# A helical minibinder against a Halolactibacillus flagellar protein

The binder covers a surface of a Halolactibacillus flagellar protein where strands lie between short helices and loops, mixing hydrophobic side chains with polar and charged ones. The 63-residue binder meets this surface with two helices. All structures here are predicted, and each verdict on binding is computed from them rather than measured.

Target sequence: MGIDINPLPKQAMLPSTRQIKEPLKPSQTFQSVLQQKKSVLTLTKHAQERMVERNIVLNQEKWQSIATQVEKAKQKGITDSLVLTNEAALVVSAKNQTVITMMDRQEASEKIFTNINGTIIID

Starting binder sequence: SSDILEEIQREIDELQERLDELIDIMNDPDASDSERRAAQKEFRKILRQMNELFDLQEEVMSS

Predicted complex (target, then binder):
């Protein structure tokens, strides 16, 4: 049910929601705000699915803060970063400004991330 | 070509699933220290591979 063919870009859904950034973009306002702030942050299909599965909701202000801090990490040469918020932990490629996966904060509290070369905390 | 992009995405998807497994292994109280260390090493390798695939994906889309 959740991996439906219906509204999504092309045929398809099942693995093919991959090039989704353009077709039925989640929100023009969200995309527009990020570009206006000179920070671009992309979510992989996997990260989007995790966000829905875990019912993680981050408001626009937090997404902007994450994107800004990830940009700063990239400028410092950090390739991968853990982003911690009250709602979630995100594994992010700072180099590519892409959210690789995420988990809710309860799930993350039991985990250790030792091979990520940057940590960003956003309240 | 769209065939190349689809193959890149398939590889990314596989690495993402492995990454989640490695996170679980690194934090499994029943895993041995040796298993956890191996998982940590593979986790770093997966992150590098994913960054290379993201770079390739960008290059293909811009060409």
């Amino acid at each position: 049910m959740g991996i439906d063919i219906n509204p999504l870009p092309k045929q398809a859904m099942l693995p093919s929601t991959r090039q989704i950034k353009e077709p039925l973009k989640p929100s023009q306002t969200f995309q527009s705000v990020l570009q206006q702030k000179k920070s671009v942050l992309t979510l992989t299909k996997h990260a989007q699915e995790r966000m829905v599965e875990r019912n993680i909701v981050l408001n626009q202000e937090k997404w902007q803060s994450i994107a800004t801090q990830v940009e700063k990490a990239k400028q410092k040469g950090i390739t991968d970063s853990l982003v911690l918020t009250n709602e979630a932990a995100l594994v992010v490629s700072a180099k590519n400004q892409t959210v690789i996966t995420m988990m809710d904060r309860q799930e993350a509290s039991e985990k250790i991330f030792t091979n990520i070369n940057g940590t960003i905390i956003i309240d | 070509s769209s065939d190349i992009l689809e193959e890149i995405q398939r590889e990314i998807d596989e690495l993402q699933e492995r990454l989640d497994e490695l996170i679980d292994i690194m934090n499994d109280p029943d895993a041995s220290d040796s298993e956890r260390r191996a998982a940590q090493k593979e986790f770093r390798k997966i992150l590098r591979q994913m960054n290379e695939l993201f770079d390739l994906q960008e290059e293909v889309m811009s060409s």

Each design changes the binder and is compared with the working design, the best one up to that point.

## Glutamine 9 to asparagine, lysine 41 to threonine, asparagine 51 to lysine, phenylalanine 54 to leucine

This design underperforms badly in silico, and its placement is uncertain. On the second helix, Asn51 originally hydrogen-bonds to target Asp80 and Ser93, while Phe54 rests against target Thr44, Ser93, Asn96, Thr98 and Ile100. Gln9 and Lys41 make little or no contact, so positions 51 and 54 are likelier causes, though neither is isolated.

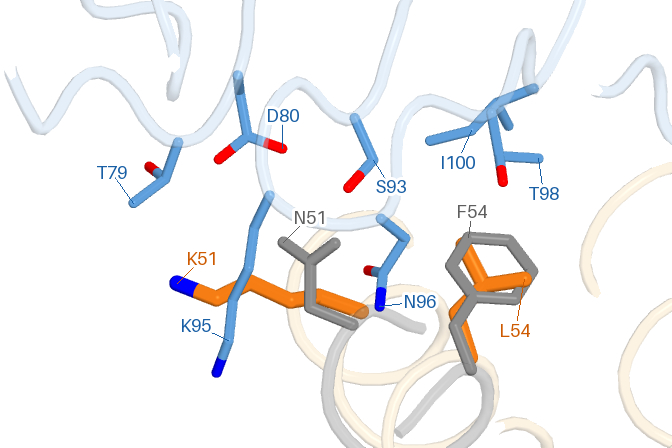
Phenylalanine 54 to leucine and asparagine 51 to lysine near target Asp80, Ser93 and Ile100, with old side chains gray, new ones orange and target residues blue. Here and below, any dashes link polar atoms that lie close in one sampled model; the text follows the consensus of the predictions, so the two can differ.

## Glutamine 9 to glutamate, arginine 44 to glutamate, phenylalanine 54 to tyrosine, aspartate 55 to leucine

Together these changes underperform, leaving no dependable model of the complex. Leucine cannot reproduce Asp55's salt bridge to target Lys95 or its hydrogen bond to Asn96, and tyrosine adds a hydroxyl to a well-surrounded ring. Binder Arg44 only grazes target Asn115. Responsibility cannot be assigned.

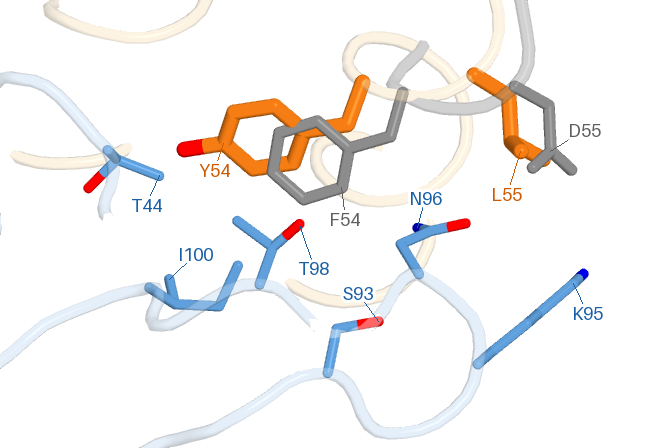
Phenylalanine 54 to tyrosine and aspartate 55 to leucine near target Lys95, Asn96 and Thr98.

## Leucine 47 to tyrosine

Tyrosine underperforms in silico. Leu47, on the second helix, lies against target Asp80. The variant cannot be placed reliably, but a rigid ring may fit this space poorly.

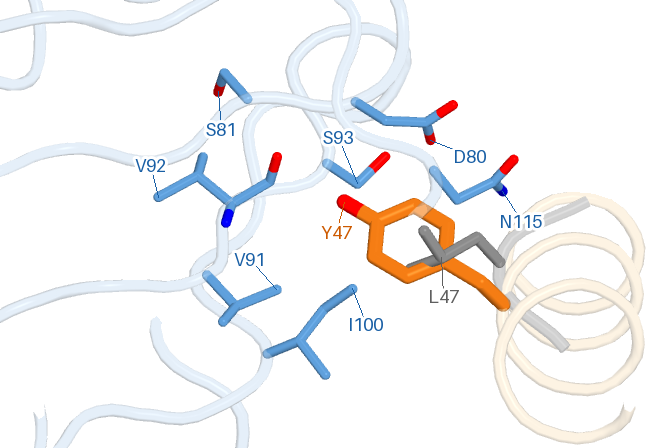
Leucine 47 to tyrosine near target Asp80, Val91 and Ser93.

## Leucine 47 to phenylalanine

This design also underperforms, with its position unresolved. Removing the hydroxyl does not rescue the ring, which suggests a problem of shape beside target Asp80.

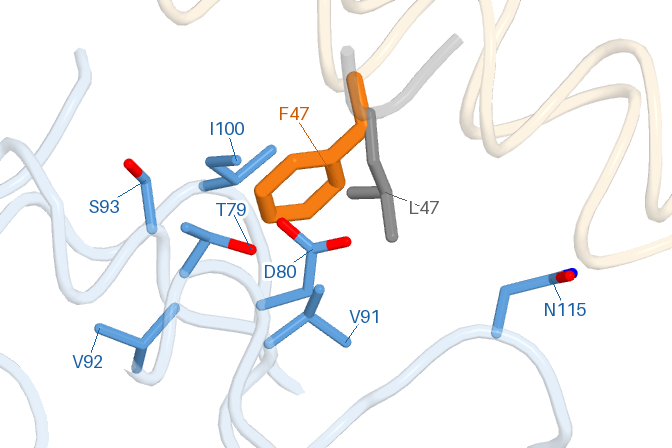
Leucine 47 to phenylalanine near target Thr79, Asp80 and Ile100.

## Leucine 47 to arginine

Arginine underperforms by a wide margin. Although it could in principle pair with target Asp80, no credible arrangement emerges. Leucine's compact hydrophobic contact appears more useful than an opposite charge.

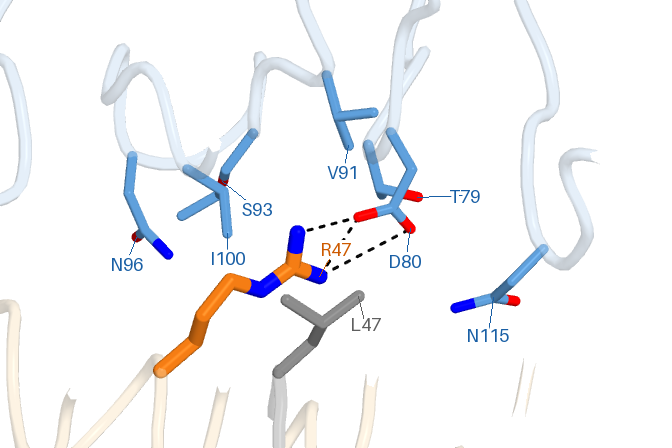
Leucine 47 to arginine near target Asp80, Ser93 and Asn96.

## Glutamine 9 to glutamate, asparagine 27 to tyrosine, leucine 47 to phenylalanine, asparagine 51 to glutamate

The combination roughly ties the working design in silico and is not kept. The binder shifts: Tyr27 spreads from target Ile112 onto Lys111, Phe113 and Ile116, and Phe47 reaches beyond Asp80 to Thr79, Val92, Ser93 and Ile100. Glu51 bonds to target Ser93 but no longer Asp80, and Glu9 brushes Lys45. Binder Gln16 loses its hydrogen bond to target Thr44, so gains and losses may cancel.

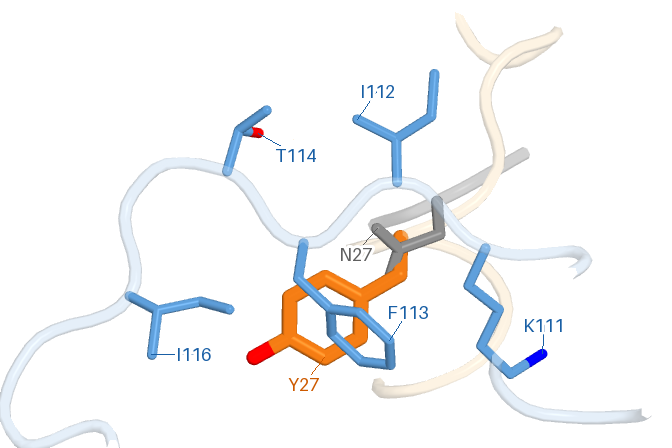
Asparagine 27 to tyrosine near target Lys111, Ile112 and Phe113, with the old binder overlaid on the new pose.

## Aspartate 55 to proline

Proline outperforms aspartate in silico and enters the working design. It trades the salt bridge to target Lys95 and the hydrogen bond to Asn96 for simple contact with Asn96. Binder Asn51 gains a backbone hydrogen bond with that residue, and Gln40 and Phe43 settle against target Thr114 and Asn115. Proline usually disturbs helices, but late in this one it may improve the seating.

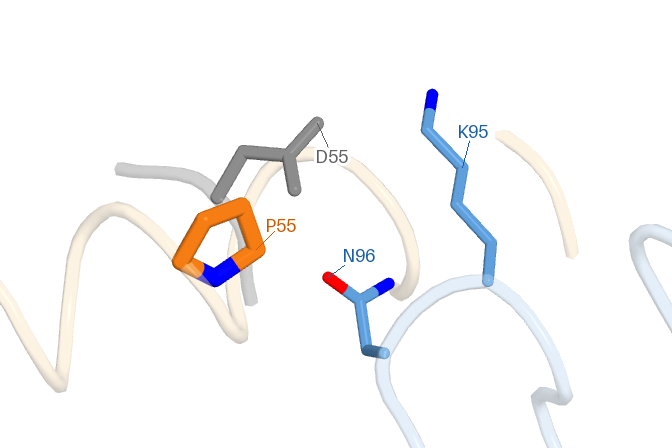
Aspartate 55 to proline beside target Lys95 and Asn96.

## Phenylalanine 54 to asparagine

The design underperforms severely and has no trustworthy placement. A small amide probably cannot cover the patch around target Thr98 and Ile100 as the ring does.

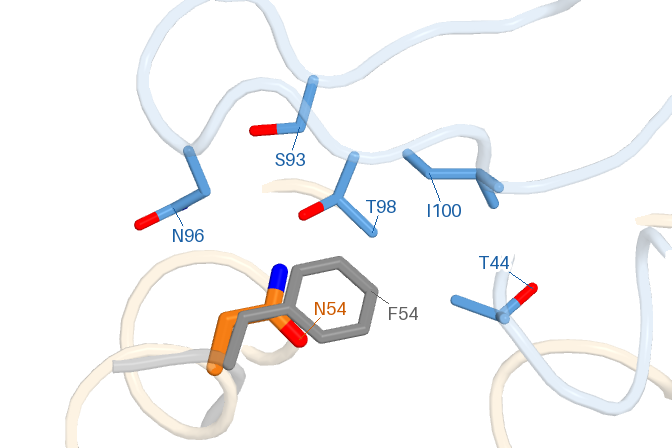
Phenylalanine 54 to asparagine near target Thr44, Thr98 and Ile100, with the variant overlaid on the earlier pose.

## Glutamine 16 to leucine, isoleucine 23 to valine, arginine 44 to phenylalanine, phenylalanine 54 to histidine

These changes underperform heavily, and the complex is poorly defined. They remove Gln16's hydrogen-bonding amide, shorten Ile23 beside target Phe113, replace Arg44 beside target Asn115 and make the ring at 54 more polar. Any of them could contribute.

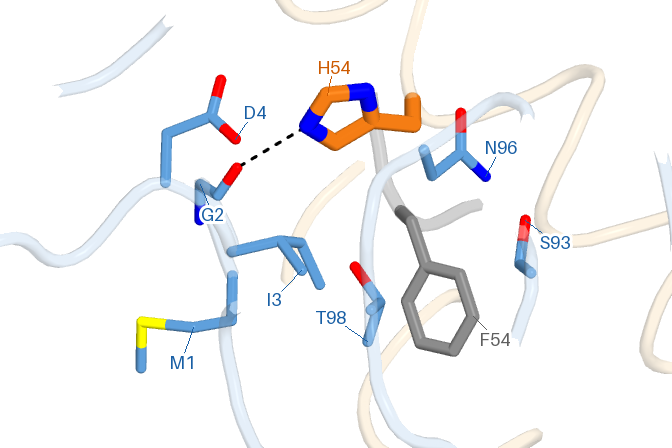
Phenylalanine 54 to histidine with target Met1 to Asp4, Ser93, Asn96 and Thr98.

## Glutamine 16 to valine

Valine underperforms in silico. On the first helix, Gln16 touches target His46 and hydrogen-bonds to Thr44 and the Ile100 backbone. Valine contacts His46 and Ile100, but may add awkward branched bulk without those bonds to compensate.

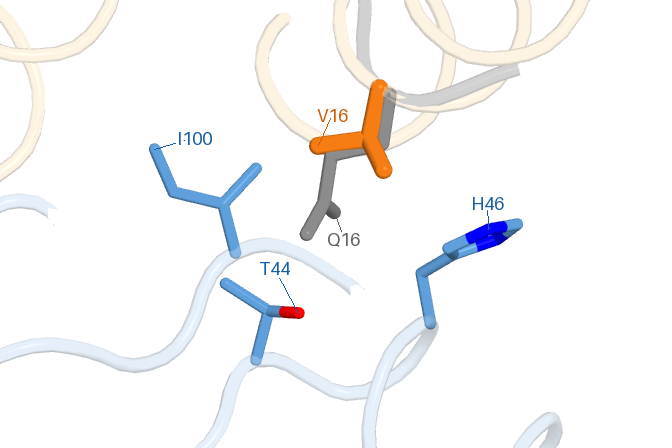
Glutamine 16 to valine near target Thr44, His46 and Ile100.

## Leucine 47 to valine

Shortening this side chain makes the design underperform sharply, with no settled placement. Valine may fall short of target Asp80, and it is less suited to helices than leucine.

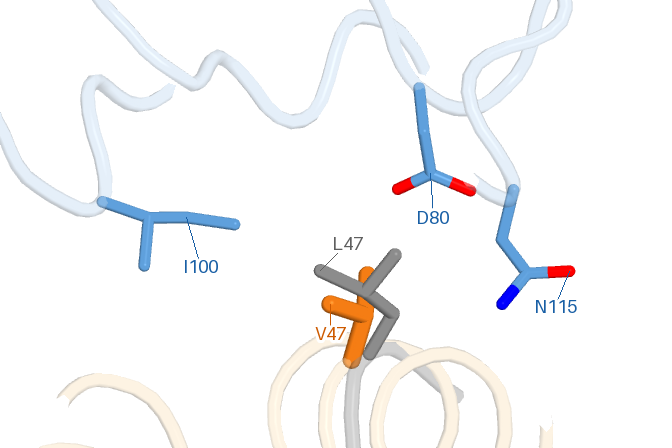
Leucine 47 to valine near target Asp80, Ile100 and Asn115.

## Phenylalanine 54 to threonine

Threonine underperforms greatly, leaving the binder's position in doubt. As with asparagine, a small polar group seems unable to replace the ring's broad contact between target Thr44 and Asn96.

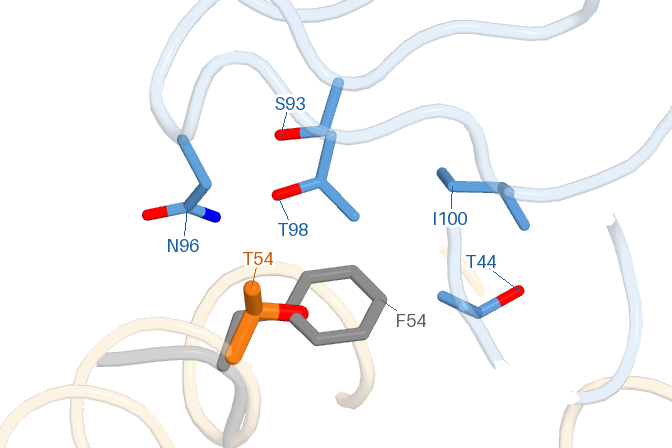
Phenylalanine 54 to threonine near target Thr44, Asn96 and Thr98.

## Glutamine 16 to leucine

On its own, leucine underperforms by a large margin and yields no reliable complex. It keeps much of glutamine's bulk but cannot bond to target Thr44 or the Ile100 backbone.

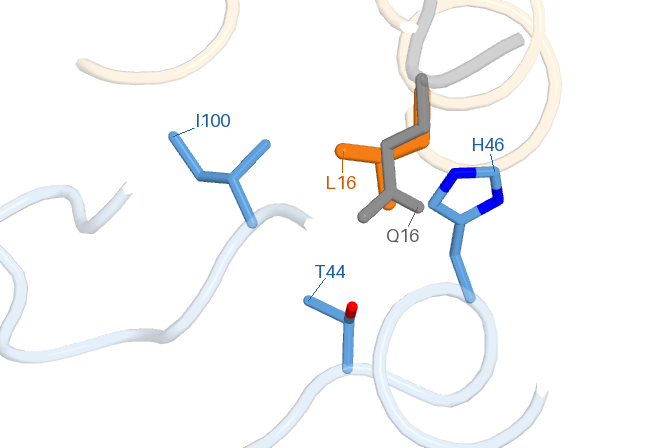
Glutamine 16 to leucine near target Thr44, His46 and Ile100.

## Aspartate 13 to glutamate

This design strongly outperforms the working design in silico and replaces it. Asp13, on the first helix, pairs with target Lys45 in the starting model but by now scarcely reaches it. Glutamate restores the salt bridge, presumably through its extra methylene, although binder Asn51 loses its backbone bond with target Asn96.

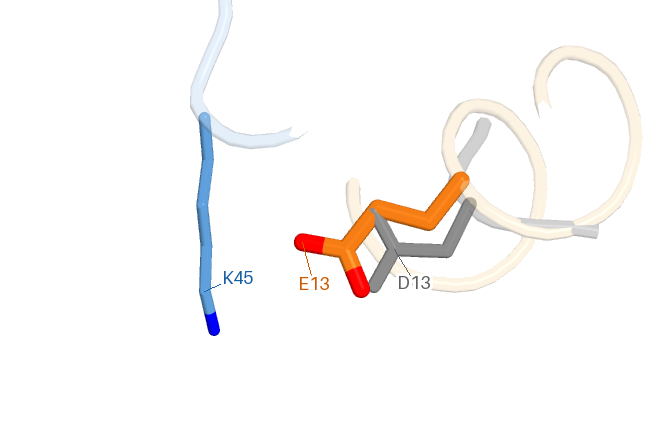
Aspartate 13 to glutamate beside target Lys45.

## Serine 2 to tyrosine

The result is essentially unchanged in silico, and serine stays. Neither residue makes lasting contact with the target from the tip of the first helix.

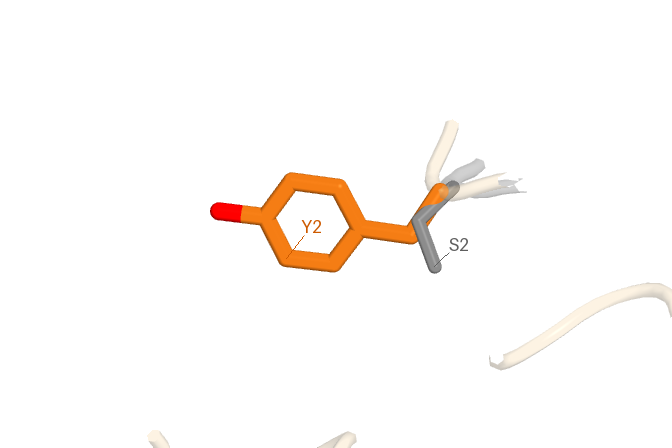
Serine 2 to tyrosine, with no target residue close enough to draw.

## Glutamine 16 to leucine, alongside Glu13

Leucine again underperforms markedly. It now lies against target Thr44, His46 and Ile100, without glutamine's hydrogen bonds. Binder Ile23, Met50 and Asn51 lose their respective links to target Lys111, Ile100 and Asp80, suggesting that its bulk unsettles both helices.

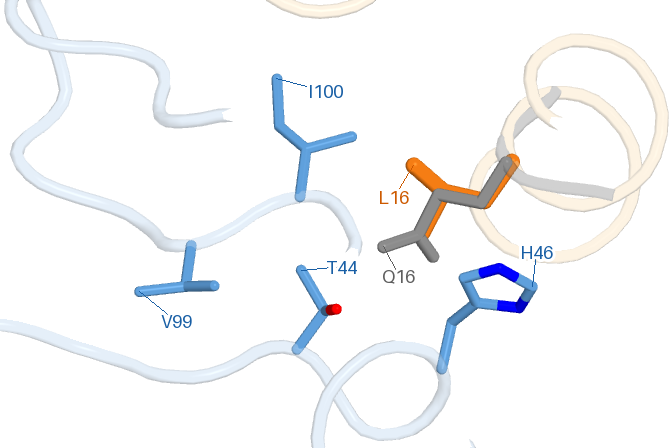
Glutamine 16 to leucine among target Thr44, His46, Val99 and Ile100.

## Glutamine 16 to alanine

Alanine outperforms glutamine in silico and is carried forward. It too gives up the hydrogen bonds, touching only target His46, but binder Asp20 gains contact with target His46 and Thr101. Those bonds are thus dispensable, and space seems to matter more. A methyl group may let the helix settle closer, whereas valine and leucine add bulk without polar compensation.

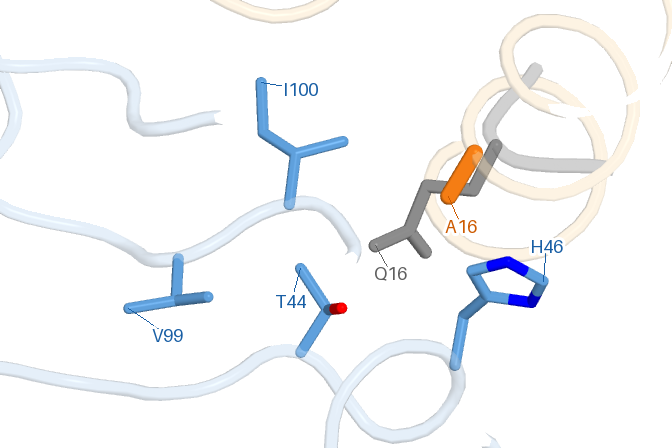
Glutamine 16 to alanine near target Thr44, His46 and Ile100.

## Glutamate 6 to methionine, methionine 50 to leucine, asparagine 51 to histidine, glutamine 57 to glutamate

This set outperforms the working design, and all four changes are kept. Leu50 preserves methionine's contact with target Ile100. His51 retains a hydrogen bond to target Asp80, gives up Ser93, touches Lys95 and bonds with Asn96 through the backbone. Binder Met26 gains contact with target Thr114. Positions 6 and 57 stay clear of the target, but no single change can be credited.

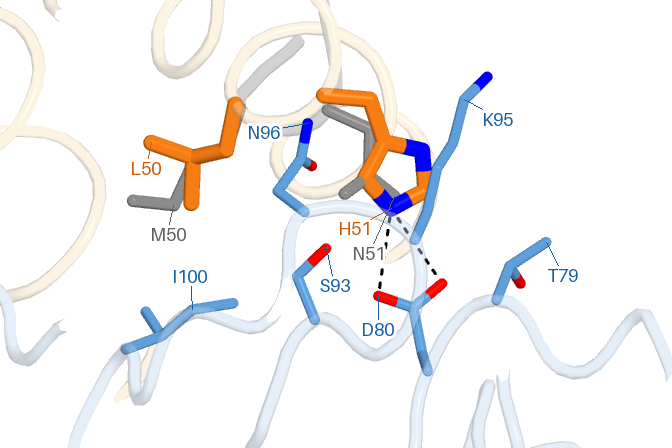
Asparagine 51 to histidine and methionine 50 to leucine near target Asp80, Lys95 and Ile100.

## Asparagine 27 to leucine

The change underperforms substantially in silico. Asn27, on the first helix, touches target Lys111 and Ile112 and hydrogen-bonds to the Ile112 backbone. Leucine keeps only the Ile112 contact, and the binder shifts, losing contacts with target Thr101 and Thr114 despite gains elsewhere. A bond to this loop probably holds the binder in register; the earlier Tyr27 design has one through its own backbone.

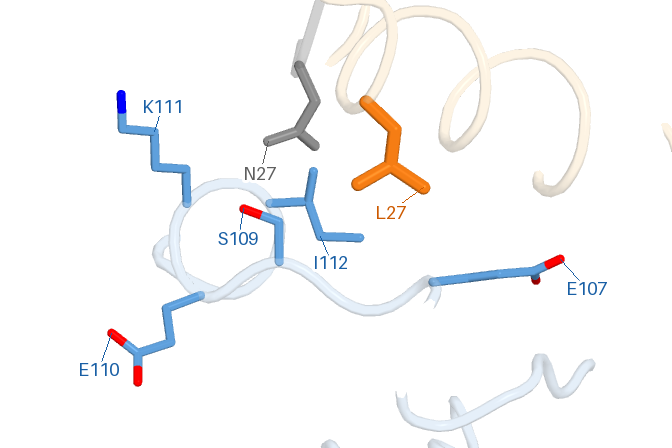
Asparagine 27 to leucine near target Glu110, Lys111 and Ile112.

## What this target wants from a binder

The best design carries Met6, Glu13, Ala16, Leu50, His51, Pro55 and Glu57. It far outperforms the start in silico, with a confidently modelled interface.

Final binder sequence: SSDILMEIQREIEELAERLDELIDIMNDPDASDSERRAAQKEFRKILRQLHELFPLEEEVMSS

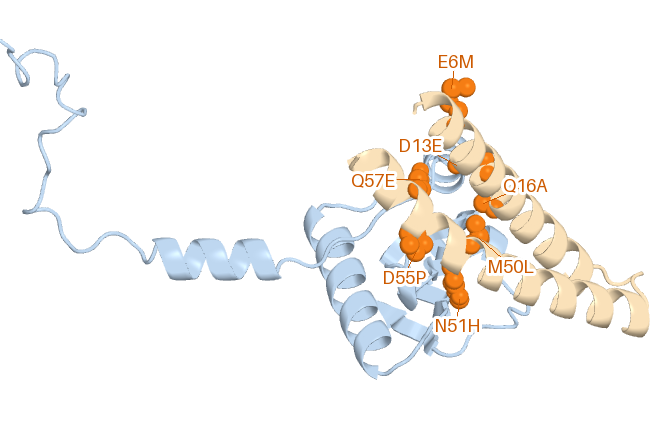
The final complex, with the target pale blue, the binder pale orange and side chains that differ from the start as orange spheres.

On the first helix, the predictions favor glutamate's reach at 13, where the final model shows hydrogen bonds to the backbone of target Lys45 and His46, despite the nearby like charge of Glu49. They favor a small residue at 16 and a hydrogen-bonding one at 27. Binder Asp20, never varied, bonds to target His46 and Thr101 and pairs with Arg50.

On the second helix, they favor leucine at 47 against target Asp80, phenylalanine at 54 over Thr98 and Ile100, and proline over aspartate at 55. Hydrophobic Leu50 and hydrogen-bonding His51 fit well, though their merits are not separated.

The predictions discourage valine or leucine at 16, leucine at 27, small polar residues at 54, and shorter, positively charged or, as lone changes, aromatic residues at 47.